The target is adenosylcobinamide kinase from Paenibacillaceae.

Target sequence: MITLVTGGARSGKSRFAEQLALRISEHYSAPGYYIATAEAGDGEMAERIARHRERREQSMAGWQTIEEPYDLTGRLEEIAGTVSAEPVVLVDCLTLWLSNWLLCTEQDDPERRIEQQVSHLLAAAKELQGWLVIVTNEVGDGLVPEYPLGRMFRDLAGWMNQRMAEQADHVFLVTAGIPIELKRARYRFVAEDFCLR

Starting binder sequence: GRRAERLEEFLDLFEELFASQDEAGRRAAIEVIDEARRFLRAEGASPEYQEFVLSYFEFAEIVAFSFDADPEELVERIRREIRRH

Backbone model:
Amino acid sequence: MITLVTGGARSGKSRFAEQLALRISEHYSAPGYYIATAEAGDGEMAERIARHRERREQSMAGWQTIEEPYDLTGRLEEIAGTVSAEPVVLVDCLTLWLSNWLLCTEQDDPERRIEQQVSHLLAAAKELQGWLVIVTNEVGDGLVPEYPLGRMFRDLAGWMNQRMAEQADHVFLVTAGIPIELKRARYRFVAEDFCLR
Amino acid sequence: GRRAERLEEFLDLFEELFASQDEAGRRAAIEVIDEARRFLRAEGASPEYQEFVLSYFEFAEIVAFSFDADPEELVERIRREIRRH
């Protein structure tokens, strides 16, 4: 089962995704895995990231934390091949993962490389026997970036989020701390809506 | 040369500003991007080179203030890309 959790900065989406993943783990007695996509160096930001990780580990005690900025697909495959029980896997976040790849990819056809990475991730997500909760960001509602790399990121993130949402069983939009399940509320074309006679 | 030295000064400023993680730091980073644009134009850098450098500077600002990216690692990755050109 795939659940996508999206929202803006400081929307409460990560907290909601953590709460959802914990409830699934408790209800099904499922082993928990947390995958963080942030890449860390040695400076003050590394200390700030470590403090955020420590706080999260206290709230999600008993979960295995995996730091993986790049190979999400490989980590999902490892978890799927290792566990004897169906796991709960929380990924935070997909848009930072995309940015890691965009900065890593050489100029030779970076969009195609990233599209392949997203396709591989989707395939691994579909094969996982368990619960996958993925945090991503809403993009494209702000000012259009002035330069090409920012525009490429915005376009790829939008495309990626649509591909993930299409395959997800549940999609939550979190705004002002309030989660809304979008697939339950989505419009489906029905003739009555545009048959005016 | 002078261009390379000035670009390194911009990158050092970004590392400091990205670490602030507040609105004042973000505004200052945007001002530094504007200063870099003015510098590259005044130095006579090609429009293509200006776009290349400023594209990476803007993207770094977006990443630094939208996600929990390490400012030192982010700036080093940007430095490598700029140096290859």
């Amino acid at each position: 089962m795939i659940t996508l959790v999206t929202g803006g900065a400081r929307s409460g989406k990560s907290r909601f995704a953590e709460q959802l993943a914990l409830r699934i783990s408790e209800h099904y007695s499922a082993p928990g895995y947390y995958i963080a996509t942030a890449e860390a160096g040695d400076g003050e930001m590394a200390e700030r990231i470590a403090r955020h990780r420590e706080r999260r580990e206290q709230s999600m005690a008993g979960w295995q934390t995996i730091e993986e900025p790049y190979d999400l697909t490989g980590r999902l495959e490892e978890i799927a091949g290792t566990v004897s029980a169906e796991p709960v896997v929380l990924v935070d976040c997909l848009t930072l993962w995309l940015s890691n790849w965009l900065l890593c990819t050489e100029q030779d056809d970076p969009e195609r490389r990233i599209e392949q990475q997203v396709s591989h991730l989707l395939a691994a997500a579909k094969e996982l026997q368990g619960w996958l909760v993925i945090v991503t960001n809403e993009v494209g509602d702000g000012l259009v970036p002035e330069y090409p790399l920012g525009r490429m990121f915005r376009d790829l993130a939008g495309w990626m989020n649509q591909r993930m949402a299409e395959q997800a069983d549940h999609v939550f939009l979190v705004t002002a701390g309030i989660p809304i399940e979008l697939k339950r509320a989505r419009y489906r074309f029905v003739a009555e809506d545009f048959c005016l006679r | 040369g002078r261009r390379a030295e000035r670009l390194e000064e911009f990158l050092d400023l970004f590392e400091e500003l990205f670490a602030s993680q507040d609105e004042a730091g973000r505004r200052a980073a945007i001002e530094v991007i504007d200063e870099a644009r003015r510098f590259l134009r005044a130095e006579g850098a090609s429009p293509e080179y200006q776009e290349f450098v400023l594209s990476y500077f803007e993207f770094a600002e977006i990443v630094a203030f939208s996600f929990d990216a390490d400012p030192e690692e982010l700036v080093e990755r940007i430095r490598r890309e700029i140096r290859r050109h």

All structures and binding effects here are computational predictions, with no experimental measurements behind them.

## Design 1

Would a binder carrying I62F/F67Y bind better or worse than its parent sequence?

Prediction: Much worse. In binder helix 3, I62 rests on target P145, and F67 on target T95, N137 and F153. With both enlarged, no reliable binding arrangement emerges, perhaps because of crowding.

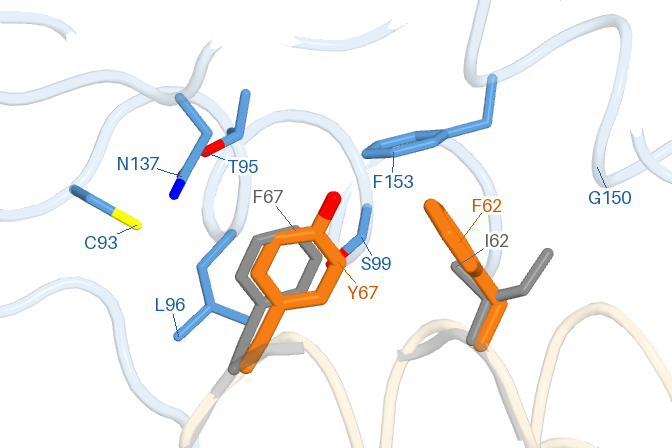
I62F/F67Y overlaid on the parent's pose near target T95, N137 and F153, with old side chains gray, new ones orange and target residues blue. The close-ups each come from a single predicted structure, whose polar contacts are dashed; the text goes by what most predictions agree on, which may be fewer bonds.

## Design 2

True or false: Q21G/R77K costs the binder some binding.

Prediction: False; it gains binding. Loop residue 21, previously without a steady contact, now hydrogen-bonds through its backbone to target R10, possibly helped by glycine's flexibility. In helix 4, K77 keeps arginine's salt bridge to target E39 and still touches N100 and L103. This becomes the parent sequence.

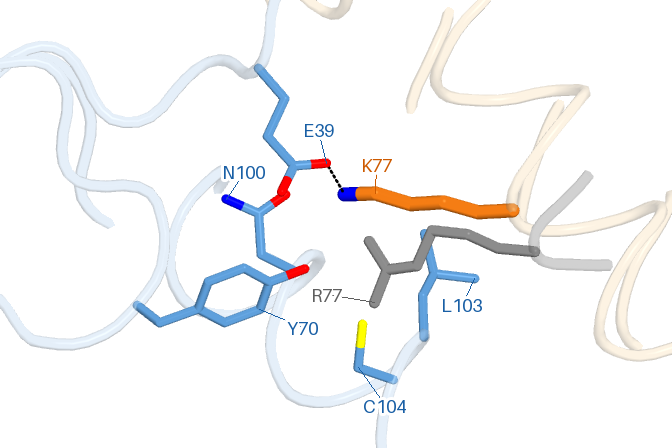
R77K beside target E39, N100 and L103.

## Design 3

If we introduce S55T/F59L, should we expect improvement?

Prediction: No, expect a steep decline. In helix 3, S55 hydrogen-bonds to the backbone of target L149, while F59 covers target S99, L102, L103, L149 and F153. The variant cannot be placed reliably. Leucine may underfill that largely hydrophobic patch, or threonine's extra methyl may intrude.

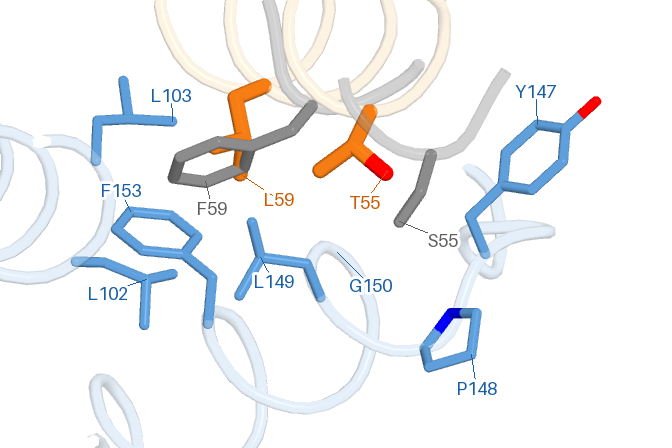
S55T/F59L near target L103, L149 and F153.

## Design 4

Does S55A/E73L bring stronger binding than the parent sequence has?

Prediction: No, binding weakens. A55 cannot make serine's hydrogen bond to target L149 and leans on target Y147 instead. In helix 4, L73 trades an unfavorable position near acidic target E39 for contact with M45. The binder also shifts, obscuring which change is responsible.

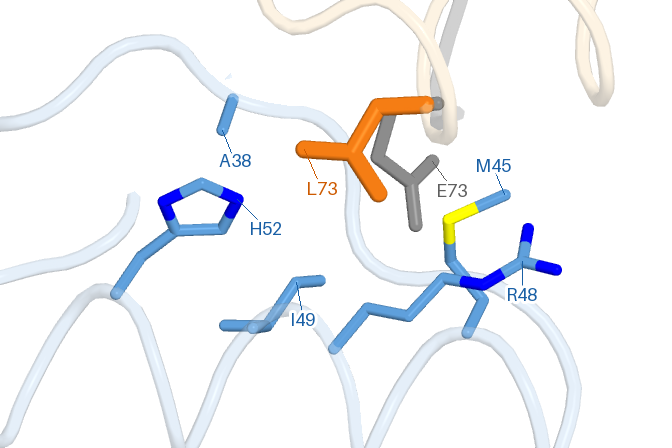
E73L near target M45 and I49, with the old binder overlaid on the new pose.

## Design 5

Is binding worse or better with S55I/F59V?

Prediction: Far worse. No dependable pose is found. Isoleucine lacks the hydroxyl that bonds to target L149, and valine is probably too short to span the patch beneath the binder's F59.

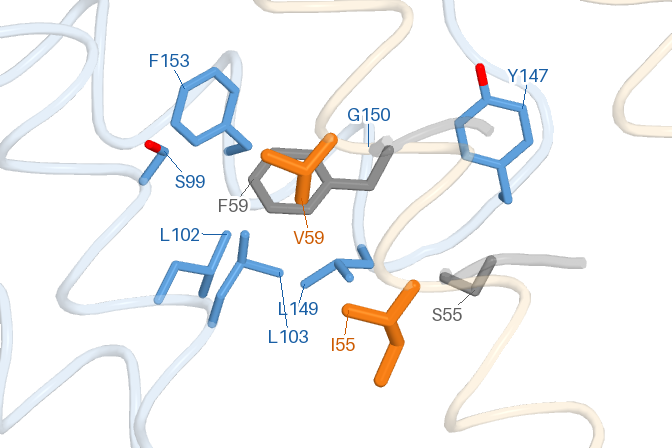
S55I/F59V near target L102, L149 and F153.

## Design 6

Is F65L/F67H/D68S beneficial, detrimental or neutral?

Prediction: Strongly detrimental. The complex is too uncertain to read. In the parent, binder F65 has no steady contact and loop residue D68 only grazes the target, so suspicion falls on the polar histidine replacing F67 against target F153.

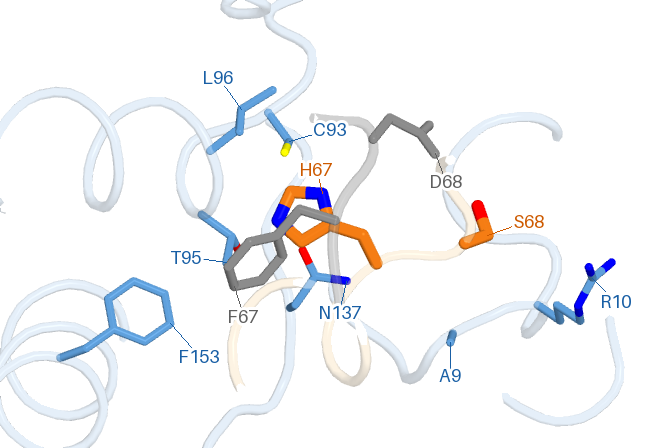
F67H and D68S near target R10, T95 and F153.

## Design 7

Suppose you could order E51Y/L54I. Would it bind better or worse?

Prediction: Worse; binding drops sharply. These helix 3 positions lie against target P148 and Y147, respectively. A bulky ring or a branch near the backbone may fit poorly there, but without a credible pose the cause stays open.

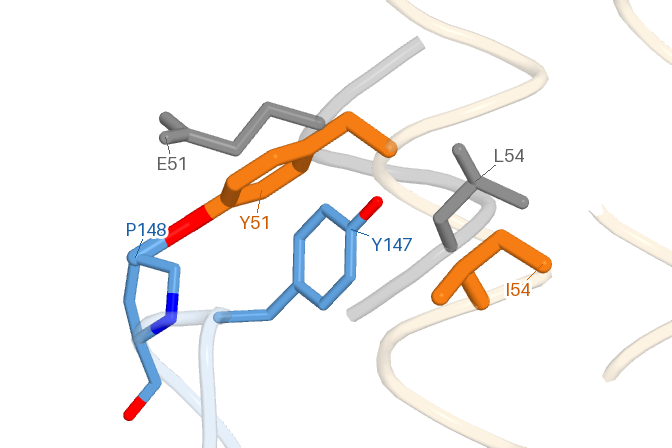
E51Y/L54I beside target Y147 and P148.

## Design 8

True or false: R37F/E58V sacrifices binding.

Prediction: True, much is lost. Binder R37, in helix 2, forms a salt bridge with target E146. Binder E58, in helix 3, hydrogen-bonds to the backbone of target E146 and Y147. Neither hydrophobic replacement can make those bonds, which may explain why no convincing complex forms.

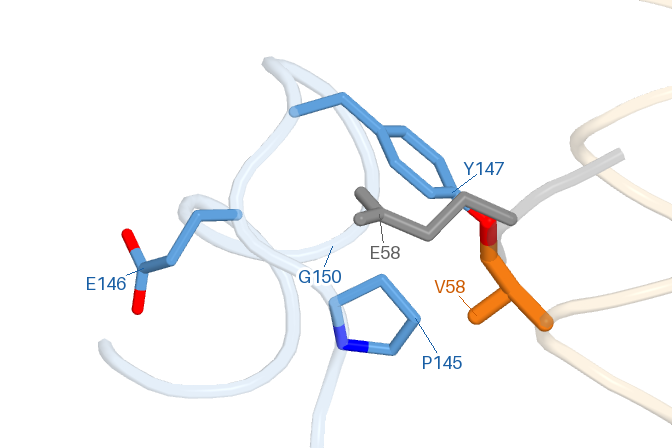
E58V facing target P145, E146 and Y147.

## Design 9

Should we expect E58H/S66Q to improve the binder?

Prediction: No, expect a large decline. Binder E58 sits near the like-charged target E146, yet this variant without it finds no secure pose. Glutamate's backbone hydrogen bonds may outweigh the repulsion, although replacing S66, which only brushes target A9 and N137, could also hurt.

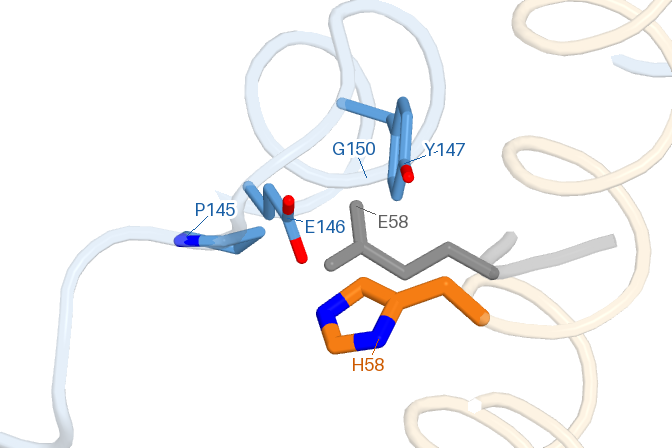
E58H facing target P145, E146 and Y147.

## Design 10

Does F52Y/F67V strengthen binding?

Prediction: Yes, stronger binding results. In helix 3, Y52 just reaches target Q107. V67 keeps phenylalanine's contacts with target T95 and N137, giving up F153 but adding C93 and L96. Binder I62 now meets target G150 and F153, suggesting that the compact valine lets the helix settle. Both changes carry forward.

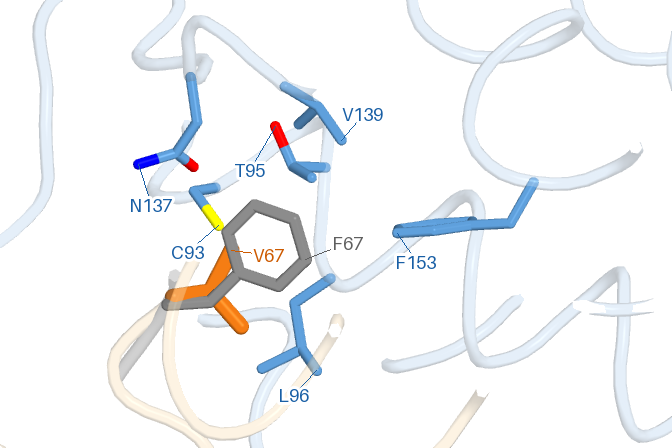
F67V among target C93, T95, L96 and N137.

## Design 11

Is binding worse or better with Y52W/D70V?

Prediction: Neither; essentially unchanged. W52 has no steady contact. In the loop, V70 gives up aspartate's hydrogen bond to target G41 and its contact with I49. A new salt bridge from binder D68 to target R10 may compensate. The parent sequence stays.

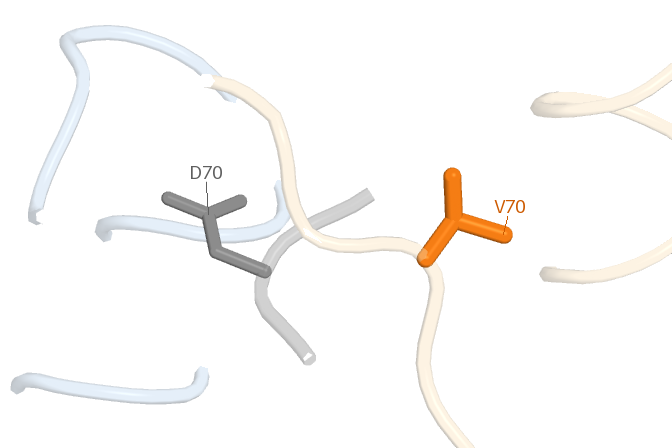
D70V, with the old binder overlaid on the new pose and no target residue near enough to draw.

## Design 12

Which label fits Y56K/E73L: beneficial, detrimental or neutral?

Prediction: Beneficial. In helix 3, K56 still lies against target L103 and L149, and turns tyrosine's hydrogen bond with target E106 into a salt bridge. L73 leaves acidic target E39 for hydrophobic M45 and I49. E73L also appears in the weaker design 4, so its value may depend on the accompanying changes. This is the new parent sequence.

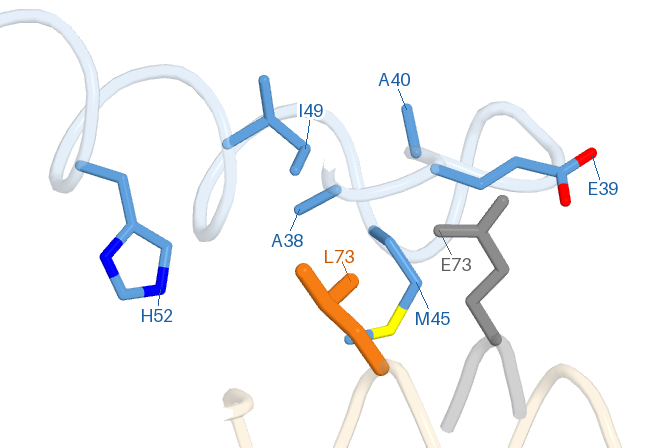
E73L near target E39, M45 and I49.

## Design 13

Would an A19I/E58R variant bind better or worse?

Prediction: Far worse. Arginine might seem a natural partner for target E146, but no trustworthy pose emerges. It cannot accept backbone hydrogen bonds as glutamate can. Enlarging A19 in binder helix 1, which skims target R10, may also contribute.

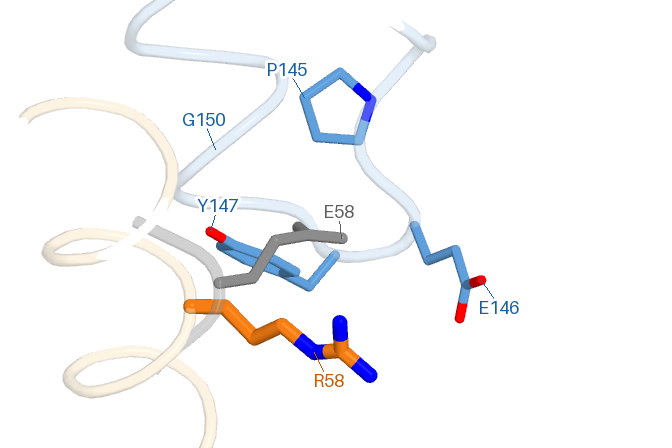
E58R facing target P145, E146 and Y147.

## Design 14

True or false: S66E/E76D/E81K gives up some binding.

Prediction: False; binding improves. E66 keeps serine's backbone bond to target N137, adds hydrogen bonds to the backbone of G140 and G142, and pairs with R154. In helix 4, D76 touches target M45, though it remains near acidic D42. K81, where glutamate hardly reached the target, bonds to the L103 backbone and pairs with E106. Better charge matching plausibly helps, and all three changes are kept.

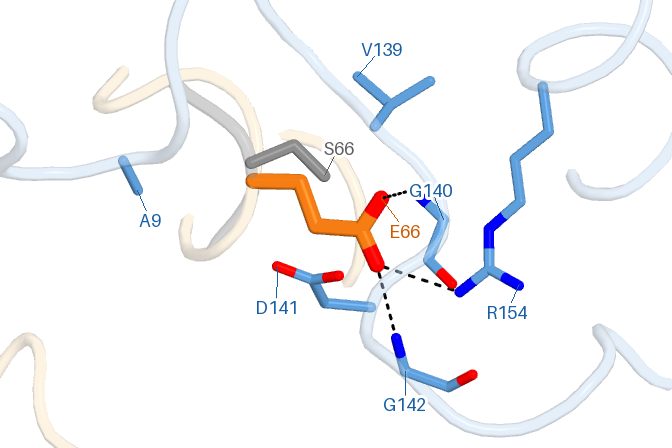
S66E beside target G140, G142 and R154.

## Design 15

If we introduce E72W/K81V, should the binder improve?

Prediction: No, expect a major decline. In helix 4, W72 rests on target G41 in place of glutamate's salt bridge with R48, while V81 loses hold of target L103 and E106. The binder shifts, suggesting that these charge pairs help position the helix.

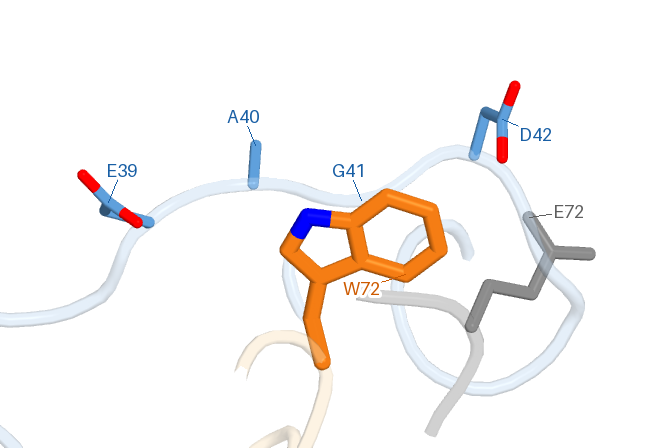
E72W near target G41 and D42, with the old binder overlaid on the new pose.

## Design 16

Does F65Y/V67Y produce stronger binding?

Prediction: No, it weakens. Position 65 grazes target A9 either way. Y67 loses valine's contact with target L96, while binder F59 parts from target L102, and binder I62 from target G150 and F153. The larger ring may prop helix 3 away.

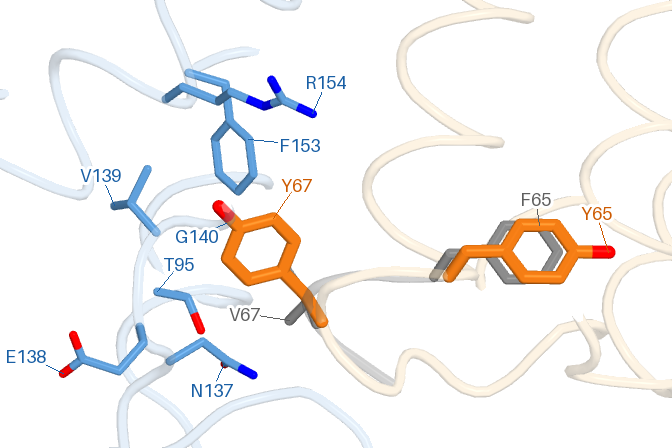
F65Y/V67Y near target T95, N137 and F153.

## Design 17

Is binding worse or better with S20W/R37F?

Prediction: Much worse. In helix 1, W20 loses serine's faint contact with target R10. F37 lies against target Y147 but cannot pair with E146. Binder R41 takes over that salt bridge, apparently without making up for the losses, which include binder K56's contact with target L149.

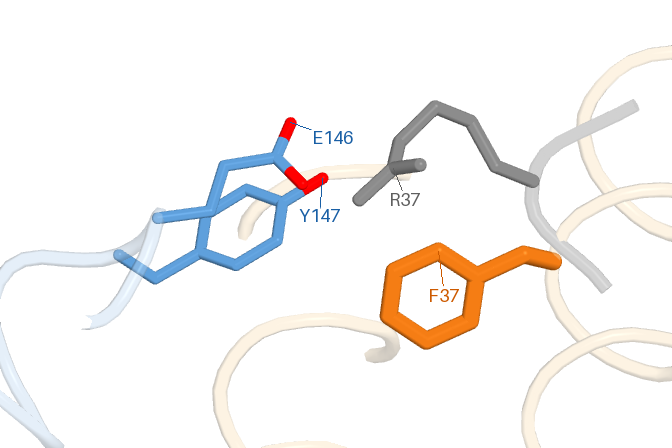
R37F beside target E146 and Y147.

## Design 18

Is K77R/K81Y beneficial, detrimental or neutral?

Prediction: Detrimental. R77 abandons lysine's bonds to target E39 and N100 to pair with E106, which Y81 no longer contacts, and the binder shifts. Arginine pairs with E39 in the starting design, so this rearrangement may stem from losing K81.

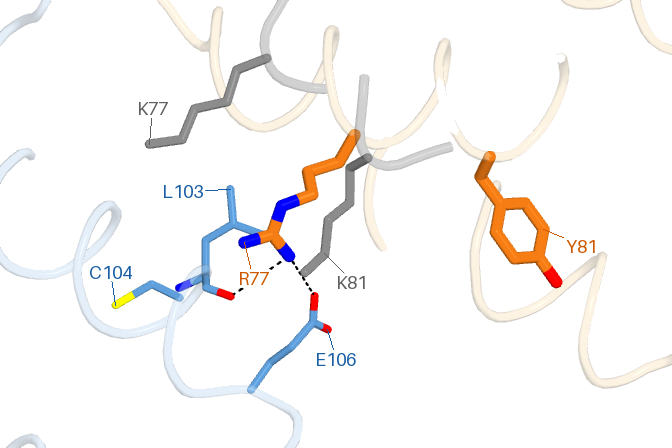
K77R/K81Y near target L103 and E106, with the old binder overlaid on the new pose.

## What the target wants

Design 14 is the best overall, with a confidently modelled interface and far better predicted binding than the start. It carries Q21G/F52Y/Y56K/S66E/F67V/E73L/E76D/R77K/E81K.

Final binder sequence: GRRAERLEEFLDLFEELFASGDEAGRRAAIEVIDEARRFLRAEGASPEYQEYVLSKFEFAEIVAFEVDADPELLVDKIRRKIRRH

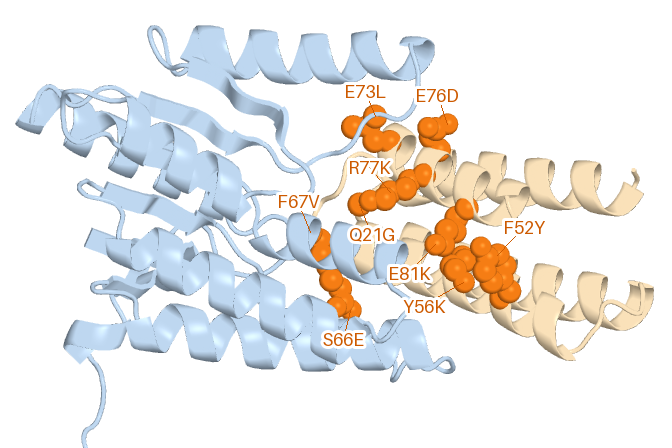
The final complex, with the target pale blue, the binder pale orange and side chains that differ from the start as orange spheres.

Because changes come in groups, individual preferences are inferences. The predictions favor a hydrophobic center on binder helix 3: aromatic F59 against target L102, L103, L149 and F153, I62 beside it, and compact V67 against target T95 and L96. Nearby, they favor keeping small S55 and L54 against target Y147. On helix 4, L73 fits against target M45 and I49.

Around this center, they favor binder glutamates at 58 and 66 that bond to the target's loop backbone. They also favor matched charges: binder R37 with target E146, E66 with R154, E72 with R48, K77 with E39, and K56 and K81 with E106.

The changes to avoid, by these predictions, are shrinking binder F59, putting rings at 62 or 67, replacing S55 or E58, and trading the salt bridges at 37, 72 and 81 for uncharged bulk.